# A nanobody against a SnoaL-like domain protein

The starting design was a 125-residue nanobody that set all three of its binding loops, the CDRs, against a SnoaL-like domain-containing protein from Actinomycetes. Every structure here, and every gain or loss in affinity, was a computed estimate rather than a measurement.

Target sequence: MTSGDLATRYLTEVSNERDPERRRKAIEGLFDEAIRYVDQDGPVDGREAFIRRIDDLAALMGPATLFSLKRPAQGVDDLLVFHWQLGTPDDDPVLGGSDVAIVRNGRITRLYAVLD

Starting nanobody: QVQLQESGGGLVQPGGSLRLSCAASGFTIRSYILGWFRQAPGKEREFVAASFYVSGRTNYADSVKGRFTISTDNAKNTVYLQMNSLNSGDTAVYYCAALRGLGLYYKYPSKYEYWGQGTQVTVSS

Folding the sequences together gives this model.
Amino acid sequence: MTSGDLATRYLTEVSNERDPERRRKAIEGLFDEAIRYVDQDGPVDGREAFIRRIDDLAALMGPATLFSLKRPAQGVDDLLVFHWQLGTPDDDPVLGGSDVAIVRNGRITRLYAVLD
Amino acid sequence: QVQLQESGGGLVQPGGSLRLSCAASGFTIRSYILGWFRQAPGKEREFVAASFYVSGRTNYADSVKGRFTISTDNAKNTVYLQMNSLNSGDTAVYYCAALRGLGLYYKYPSKYEYWGQGTQVTVSS
């Protein structure tokens, strides 16, 4: 699985997924059990805490709001970097950011989200 | 330079209405959670309302739900607070504030990056 595939699957199957059960299954497949996720609200450690953080963030989203890649994801060794934008299909994006991840054995072990 | 400027405060009788405005300069409100907070004498600054421009969602403190409405005008880069059915418990200095992005802790004043100077609202008979 390429760096681009992993970033795309995260945005599609987790960030954009509105069904909590499908989102949980995707997280279990894409993220290490000991995942450390950090955003502006601080760190969470472990898959269950990460699931709760993502569920809480999803609750702030409107039904049509989607994340998409601004450009192809990039990687070197175990490092994955990708840039995203957030908006509705009919409007210009209103928010963007960058994620930096560490990938081991095809799973994300660390994920840092930084707003533009 | 970033600036938030509130206006529209004043003296009003119980049951009356006021509309507060907060004009933003130095940034566009489209990327921010826009919040209203208030502080009565001797009390901590407390959450009143927030608008999530990205999603269009709004959130209100229980004490103002149904009486207050937060709204935005992107063209004027301005956020508003319509306050109806005012009572003495609403007397406070009202502040607008901006927090970047999708912060979960939007009810906490310490999380907000930018603040206005405040505008006094006084409800008295």

Numbering runs sequentially along each chain and follows no antibody scheme. CDR1 lay against the target's Asp92 and Val94, while CDR2 stretched from the strand residues Leu86 and Val94 to a helix ending at Leu60. CDR3 met the same helix, the strand residues Leu95 and Leu115, and a polar target loop carrying Gln40 and Asp41.

Each candidate was made from, and compared with, the best design so far, called the parent. Swapped residues always belong to the nanobody, and the residues they touch to the target.

## Contacts across the three loops

The first candidate was Ser31→Thr + Arg100→Ser + Tyr106→Ile. Ser31 had hydrogen-bonded to the Val94 backbone, and Tyr106 had grazed Leu60. Arg100 had rested on Leu115, bonding to the Asp116 backbone and, through its own backbone, to Gln40. Predicted affinity was much lower, and no reliable binding pose emerged. Lost packing at Leu115 may have contributed.

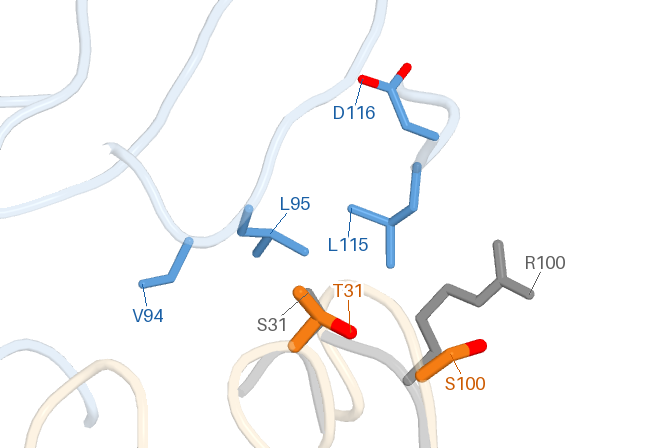
Arg100→Ser and Ser31→Thr are overlaid on the parent's pose near Val94, Leu115 and Asp116, with old side chains gray, new ones orange and target residues blue. In every panel, a dashed line is a polar contact in that particular model; only those that persist from model to model count as bonds in the text.

Leu102→Val + Tyr105→Leu changed a leucine lying against Met61 and Leu95 and a tyrosine lying against Asp41. The modelled interface deteriorated sharply, leaving the nanobody's position uncertain. The shorter valine perhaps failed to reach its hydrophobic partners.

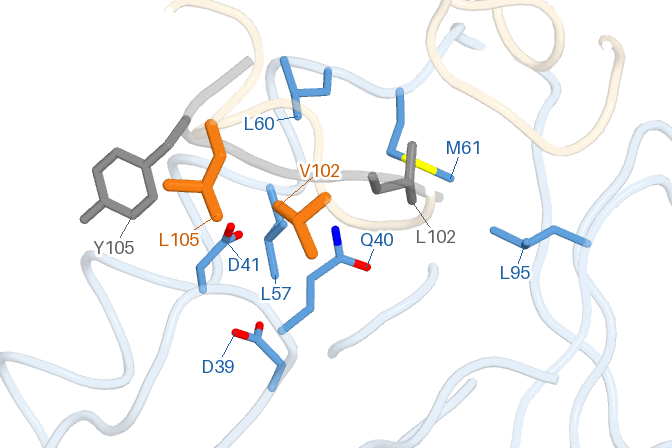
Leu102→Val and Tyr105→Leu are shown in the parent's pose beside target Asp41, Met61 and Leu95.

Next came Arg30→Asn + Ser31→Asp + Phe52→His. Arg30 had bonded to the Asp92 backbone and touched Val94, Ser31 had bonded to the Val94 backbone, and Phe52 had covered Leu60. These swaps were expected to reduce affinity greatly. No dependable pose remained, but a polar histidine plausibly suited Leu60 less well than phenylalanine.

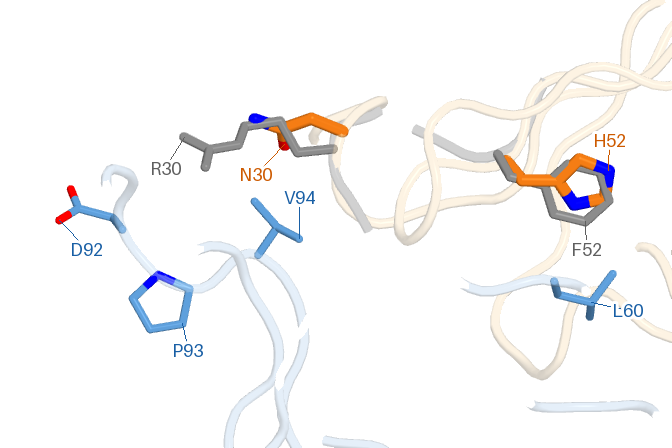
Arg30→Asn and Phe52→His are placed on the parent's pose near target Leu60, Asp92 and Val94.

## CDR3 and the target helix

In Leu99→Tyr + Leu104→Arg, the first leucine had only brushed Gln40. Leu104 had nestled among Asp41, Asp56, Leu57 and Leu60, its backbone bonded to Asp41. Predicted affinity was lower. Tyr99 gained a hydrogen bond to Asp41, while Arg104 kept the backbone bond and formed a salt bridge with Asp56, but no longer packed against Asp41, Leu57 or Leu60. The new polar contacts apparently did not repay the lost packing.

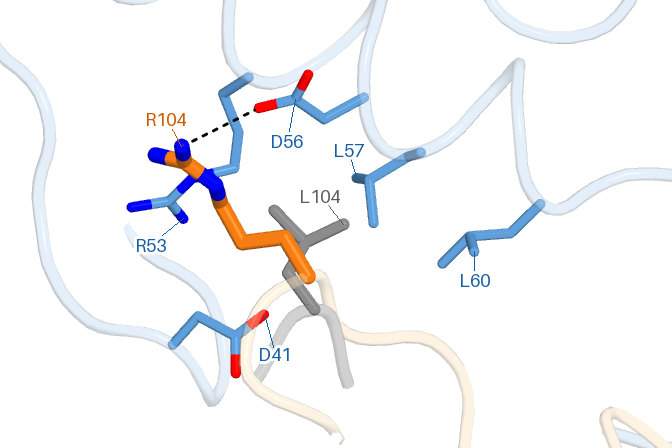
Leu104→Arg is shown with target Asp41, Asp56, Leu57 and Leu60.

Leu99→Pro + Leu104→Arg + Tyr106→Val altered the same leucines and the tyrosine at the edge of Leu60. The modelled interface deteriorated severely, with no trustworthy pose. Proline restricts the backbone and may have distorted CDR3, adding to any cost of losing Leu104.

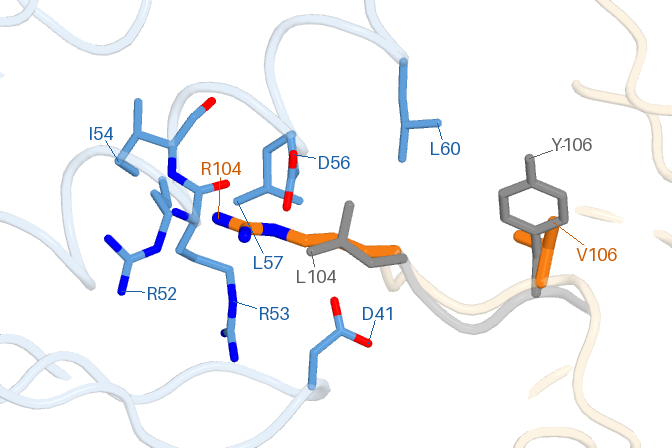
Leu104→Arg and Tyr106→Val are overlaid on the parent's pose by target Asp41, Asp56, Leu57 and Leu60.

## The target strands

Val54→Ala + Arg100→Ile + Tyr106→Asn replaced the valine touching Leu86 and Val94, the arginine spanning Gln40, Leu115 and Asp116, and the tyrosine near Leu60. Predicted affinity was far lower, and the complex could not be modelled reliably. Alanine may have left the hydrophobic strand patch poorly covered.

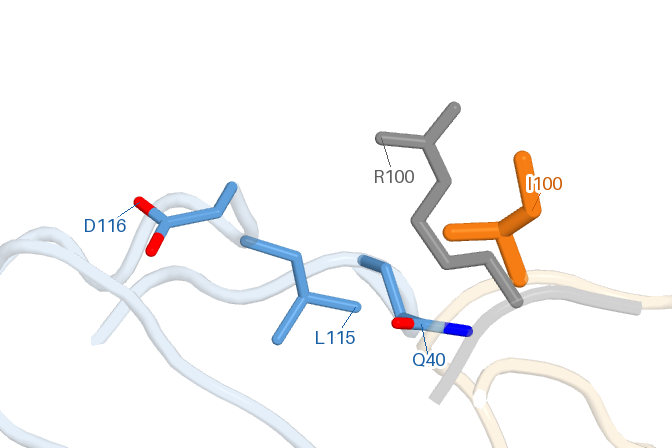
Arg100→Ile is drawn in the parent's pose with target Gln40, Leu115 and Asp116.

Before Tyr53→Arg + Gly101→Ser, the tyrosine had leaned on Val94, and the glycine had skimmed Gln40, Leu95 and Leu115. The pair was expected to reduce affinity substantially and gave no convincing pose. A charge beside Val94 or crowding at position 101 could have been responsible.

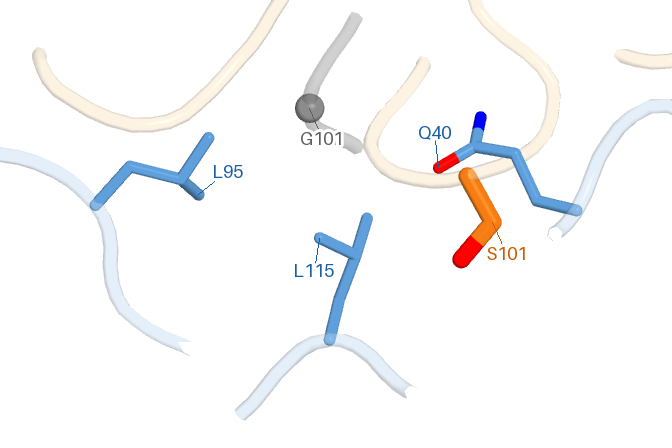
Gly101→Ser is set on the parent's pose among target Gln40, Leu95 and Leu115.

## Between the helix and the polar loop

Gly103→Ile + Leu104→Asn changed a glycine lightly touching Gln40, Asp41 and Leu60, and the leucine seated between Asp41 and the helix. Predicted affinity was much lower. With no reliable pose, one can only infer that isoleucine crowded the loop or that asparagine matched the helix's leucines poorly.

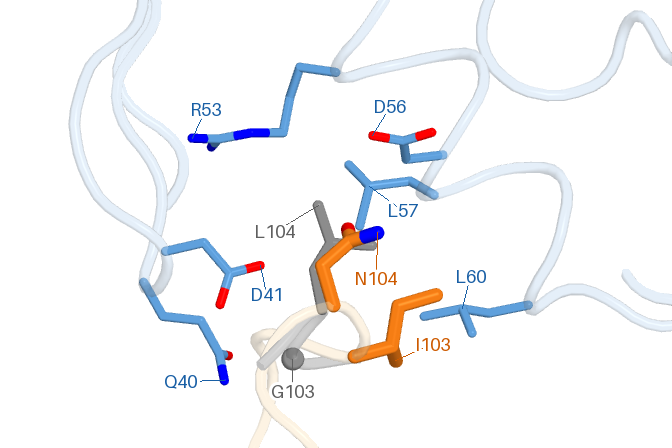
Gly103→Ile and Leu104→Asn appear on the parent's pose near target Gln40, Asp41, Leu57 and Leu60.

Tyr53→Met + Gly101→Ser + Leu104→Tyr involved the tyrosine on Val94, the glycine near Leu95 and the leucine on the helix. The modelled interface deteriorated greatly, and its contacts could not be assigned. Extra bulk at either CDR3 position was a possible cause.

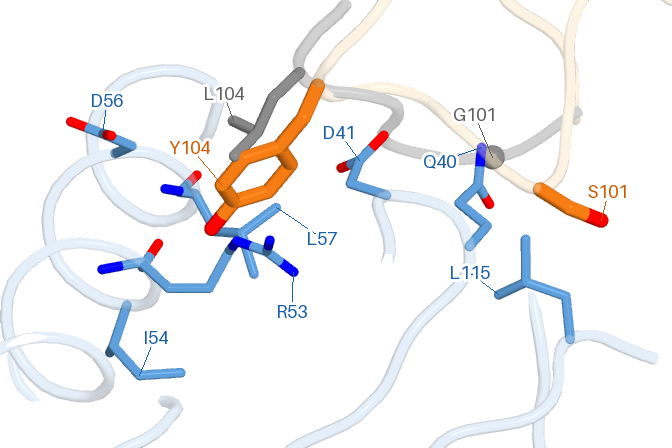
Leu104→Tyr and Gly101→Ser are overlaid on the parent's pose with target Gln40, Asp56, Leu57 and Leu115.

In Ser55→Ala + Gly101→Ser + Gly103→Leu, the serine had bonded to the Leu60 backbone and touched Met61, while both glycines had brushed Gln40. Predicted affinity was far lower, with no settled pose. Alanine lacks serine's hydrogen-bonding hydroxyl, and replacing the glycines may have strained CDR3.

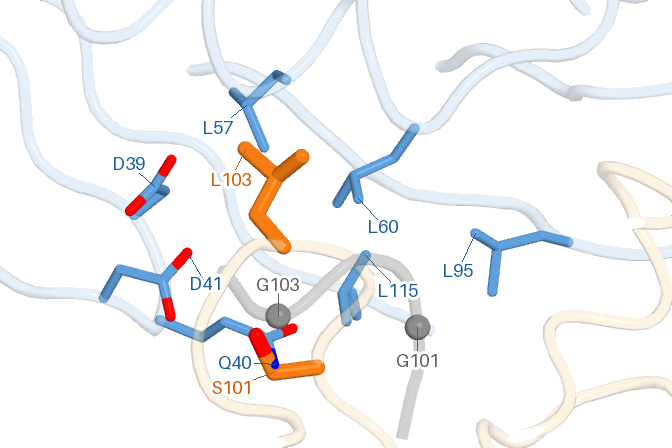
Gly101→Ser and Gly103→Leu are shown in the parent's pose near target Gln40, Asp41, Leu60 and Leu95.

Arg57→Lys + Gly103→Leu changed the glycine beside Asp41 and an arginine that had bonded to the Ala59 backbone while lying across Leu60 and Met61. This was expected to reduce affinity sharply. The pose was uncertain, but leucine may have been too large, or lysine unable to reproduce arginine's contacts.

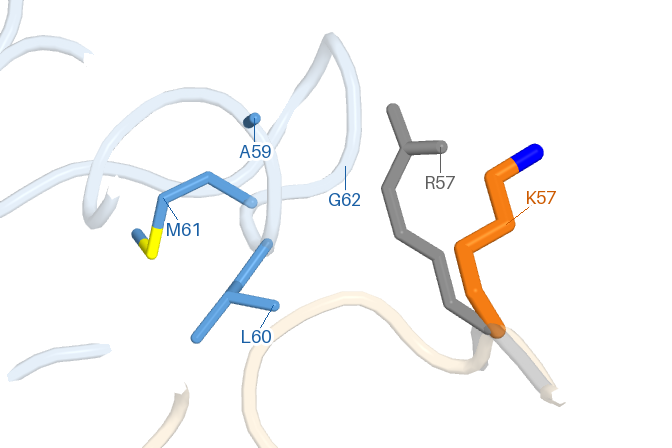
Arg57→Lys is placed on the parent's pose beside target Ala59, Leu60 and Met61.

Arg100→Leu + Gly103→Ser + Tyr105→Leu replaced the arginine contacting Gln40, Leu115 and Asp116, the glycine grazing Asp41 and the tyrosine resting on it. The modelled interface improved greatly, and this candidate replaced the starting design as parent.

Leu100 gave up the Asp116 bond but kept the Leu115 packing and the backbone bond to Gln40. Ser103 hydrogen-bonded to Asp41, and Leu105 lay against that aspartate, although the nanobody's Leu104 stopped packing there. The nanobody's Lys111 and Leu102 backbone also gained hydrogen bonds to Gln40. A small hydroxyl suits a carboxylate, and the richer network probably helped, but no swap could be credited alone. Tyr105→Leu, earlier part of a losing pair, was evidently acceptable here.

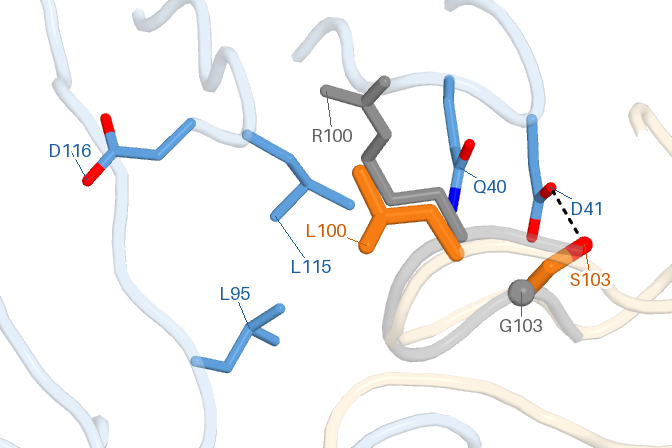
Arg100→Leu and Gly103→Ser are shown with target Gln40, Asp41, Leu115 and Asp116.

## CDR1 and CDR3

Ser31→Arg + Leu99→Thr + Leu105→Val altered the serine bonded to the Val94 backbone, the leucine brushing Gln40 and the leucine on Asp41. Predicted affinity was much lower than the new parent's. Arg31 and Val105 made only glancing contacts, and Thr99 made none that persisted. The nanobody's Arg30 lost its packing on Val94, and its Leu100 and Lys111 lost contacts with Gln40, suggesting that both loops had loosened.

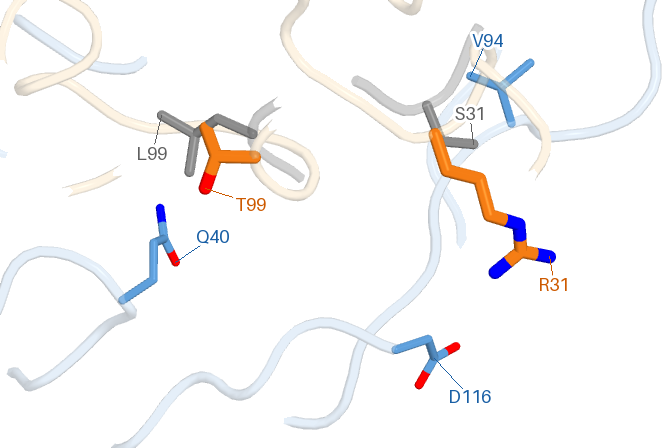
Ser31→Arg and Leu99→Thr are drawn with target Gln40, Val94 and Asp116.

In Ser31→Phe + Phe52→Leu + Leu102→Ala, Ser31 had bonded to Val94, Phe52 had covered Leu60, and Leu102 had touched Met61 while its backbone bonded to Gln40. The modelled interface deteriorated severely, leaving no credible pose. A lost hydroxyl and smaller hydrophobic side chains at 52 and 102 could each have mattered.

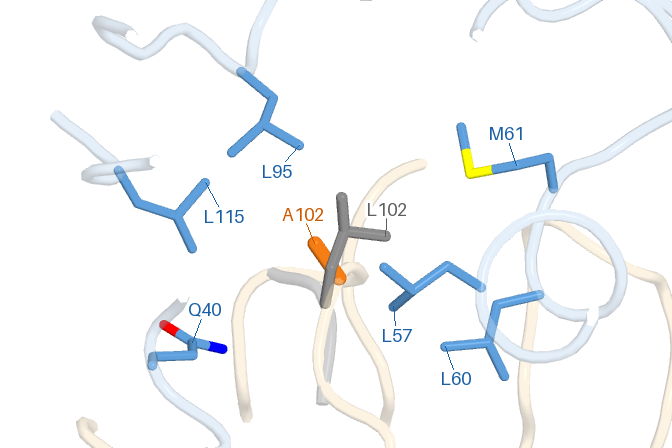
Leu102→Ala is shown among target Gln40, Leu60, Met61 and Leu95.

## CDR2 and its neighbours

Val54→Ile + Arg57→Tyr changed the valine on Leu86 and Val94 and the arginine bonded to the Ala59 backbone. Predicted affinity was higher, and both swaps were carried forward. Ile54 kept valine's contacts and also reached Thr65, while Tyr57 traded the hydrogen bond for packing against Leu60. Fuller coverage of this largely nonpolar surface was the likely benefit, from either swap or both.

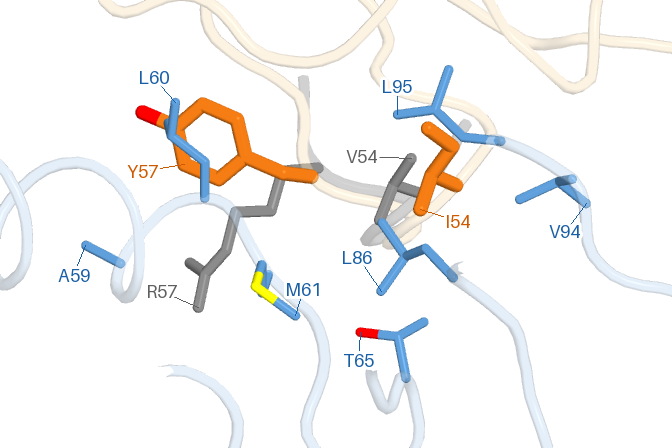
Val54→Ile and Arg57→Tyr are shown with target Ala59, Leu60, Thr65, Leu86 and Val94.

Arg30→Lys + Ser55→Leu + Gly101→Asp replaced the arginine at Asp92 and Val94, the serine at Leu60 and Met61, and the glycine skimming Gln40, Leu95 and Leu115. The combination was expected to reduce affinity greatly. Leu55 touched Met61 and Leu86 and made a backbone-to-backbone bond with Gly62, and Asp101 met Leu115. However, Lys30 had no lasting contact, the hydrogen bonds from nanobody positions 31 and 100 disappeared, and Ile54 left Leu86. The larger side chains may have displaced their neighbours.

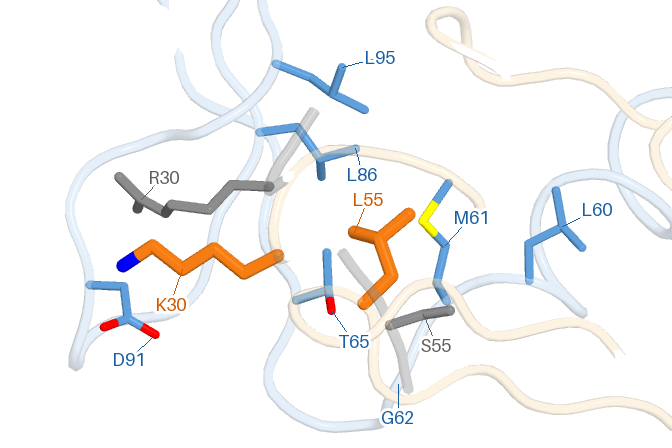
Ser55→Leu and Arg30→Lys are drawn with target Leu60, Met61, Gly62, Leu86 and Asp91.

Ile54→Val + Ser103→Gly restored two starting residues. Ile54 had touched Thr65, Leu86 and Val94, and Ser103 had bonded to Asp41. Predicted affinity was lower, so the parent stayed. Val54 kept the strand contacts and exchanged Thr65 packing for a backbone hydrogen bond, while Gly103 made only faint contacts. The nanobody's Leu104 regained packing on Asp41, but its Leu100 lost the Gln40 bond. This supported a contribution from Ile54, Ser103 or both.

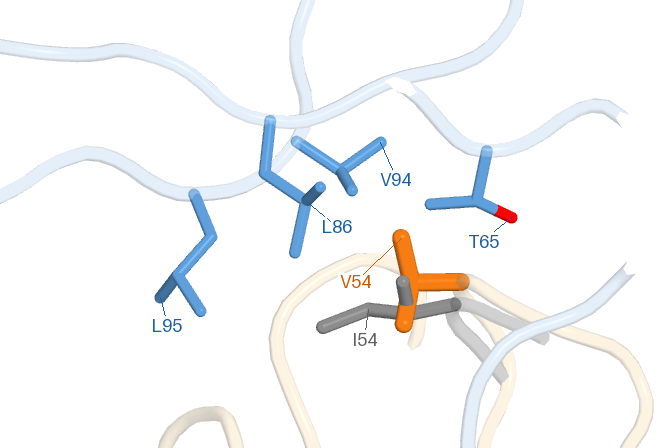
Ile54→Val is shown beside target Thr65, Leu86 and Val94.

## The whole interface

The best design carried Val54→Ile + Arg57→Tyr + Arg100→Leu + Gly103→Ser + Tyr105→Leu. Its interface was modelled with confidence, and its predicted affinity was much higher than the starting design's.

Final nanobody: QVQLQESGGGLVQPGGSLRLSCAASGFTIRSYILGWFRQAPGKEREFVAASFYISGYTNYADSVKGRFTISTDNAKNTVYLQMNSLNSGDTAVYYCAALLGLSLLYKYPSKYEYWGQGTQVTVSS

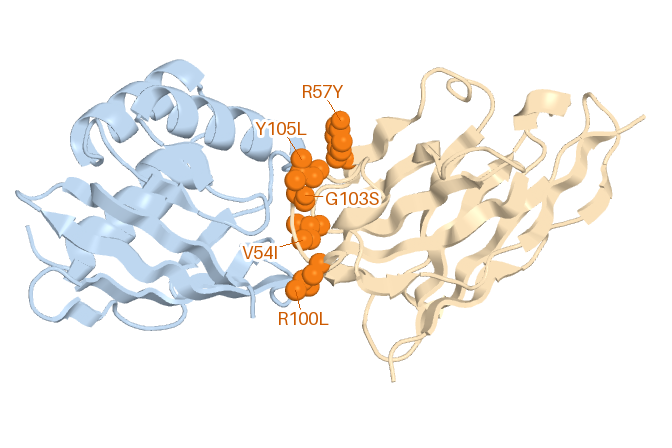
The final complex is shown with the target pale blue, the nanobody pale orange and side chains that differ from the start as orange spheres.

The predictions favored a binder that combined hydrogen bonds to the target's Gln40 and Asp41 with hydrophobic cover for its helix and strands. In CDR3, those bonds came from the backbone at 100, 102 and 104, a small hydroxyl at 103, and Lys111, which also formed a salt bridge with Asp41. Leucines at 100, 104 and 105 lay against Leu115, the helix and Asp41, respectively.

In CDR2, the favored set was isoleucine at 54 for the strand patch, aromatic rings at 52 and 57 for Leu60, and serine at 55 for the Leu60 backbone. In CDR1, Arg30 and Ser31 supplied hydrogen bonds to the target's backbone at Asp92 and Val94.

The predictions disfavored combinations that replaced the nanobody's Ser31, Gly101 or Leu104, shortened its Leu102, or put a bulky side chain at 103. Because every candidate carried several swaps, these preferences are best read as patterns rather than as the effects of single residues.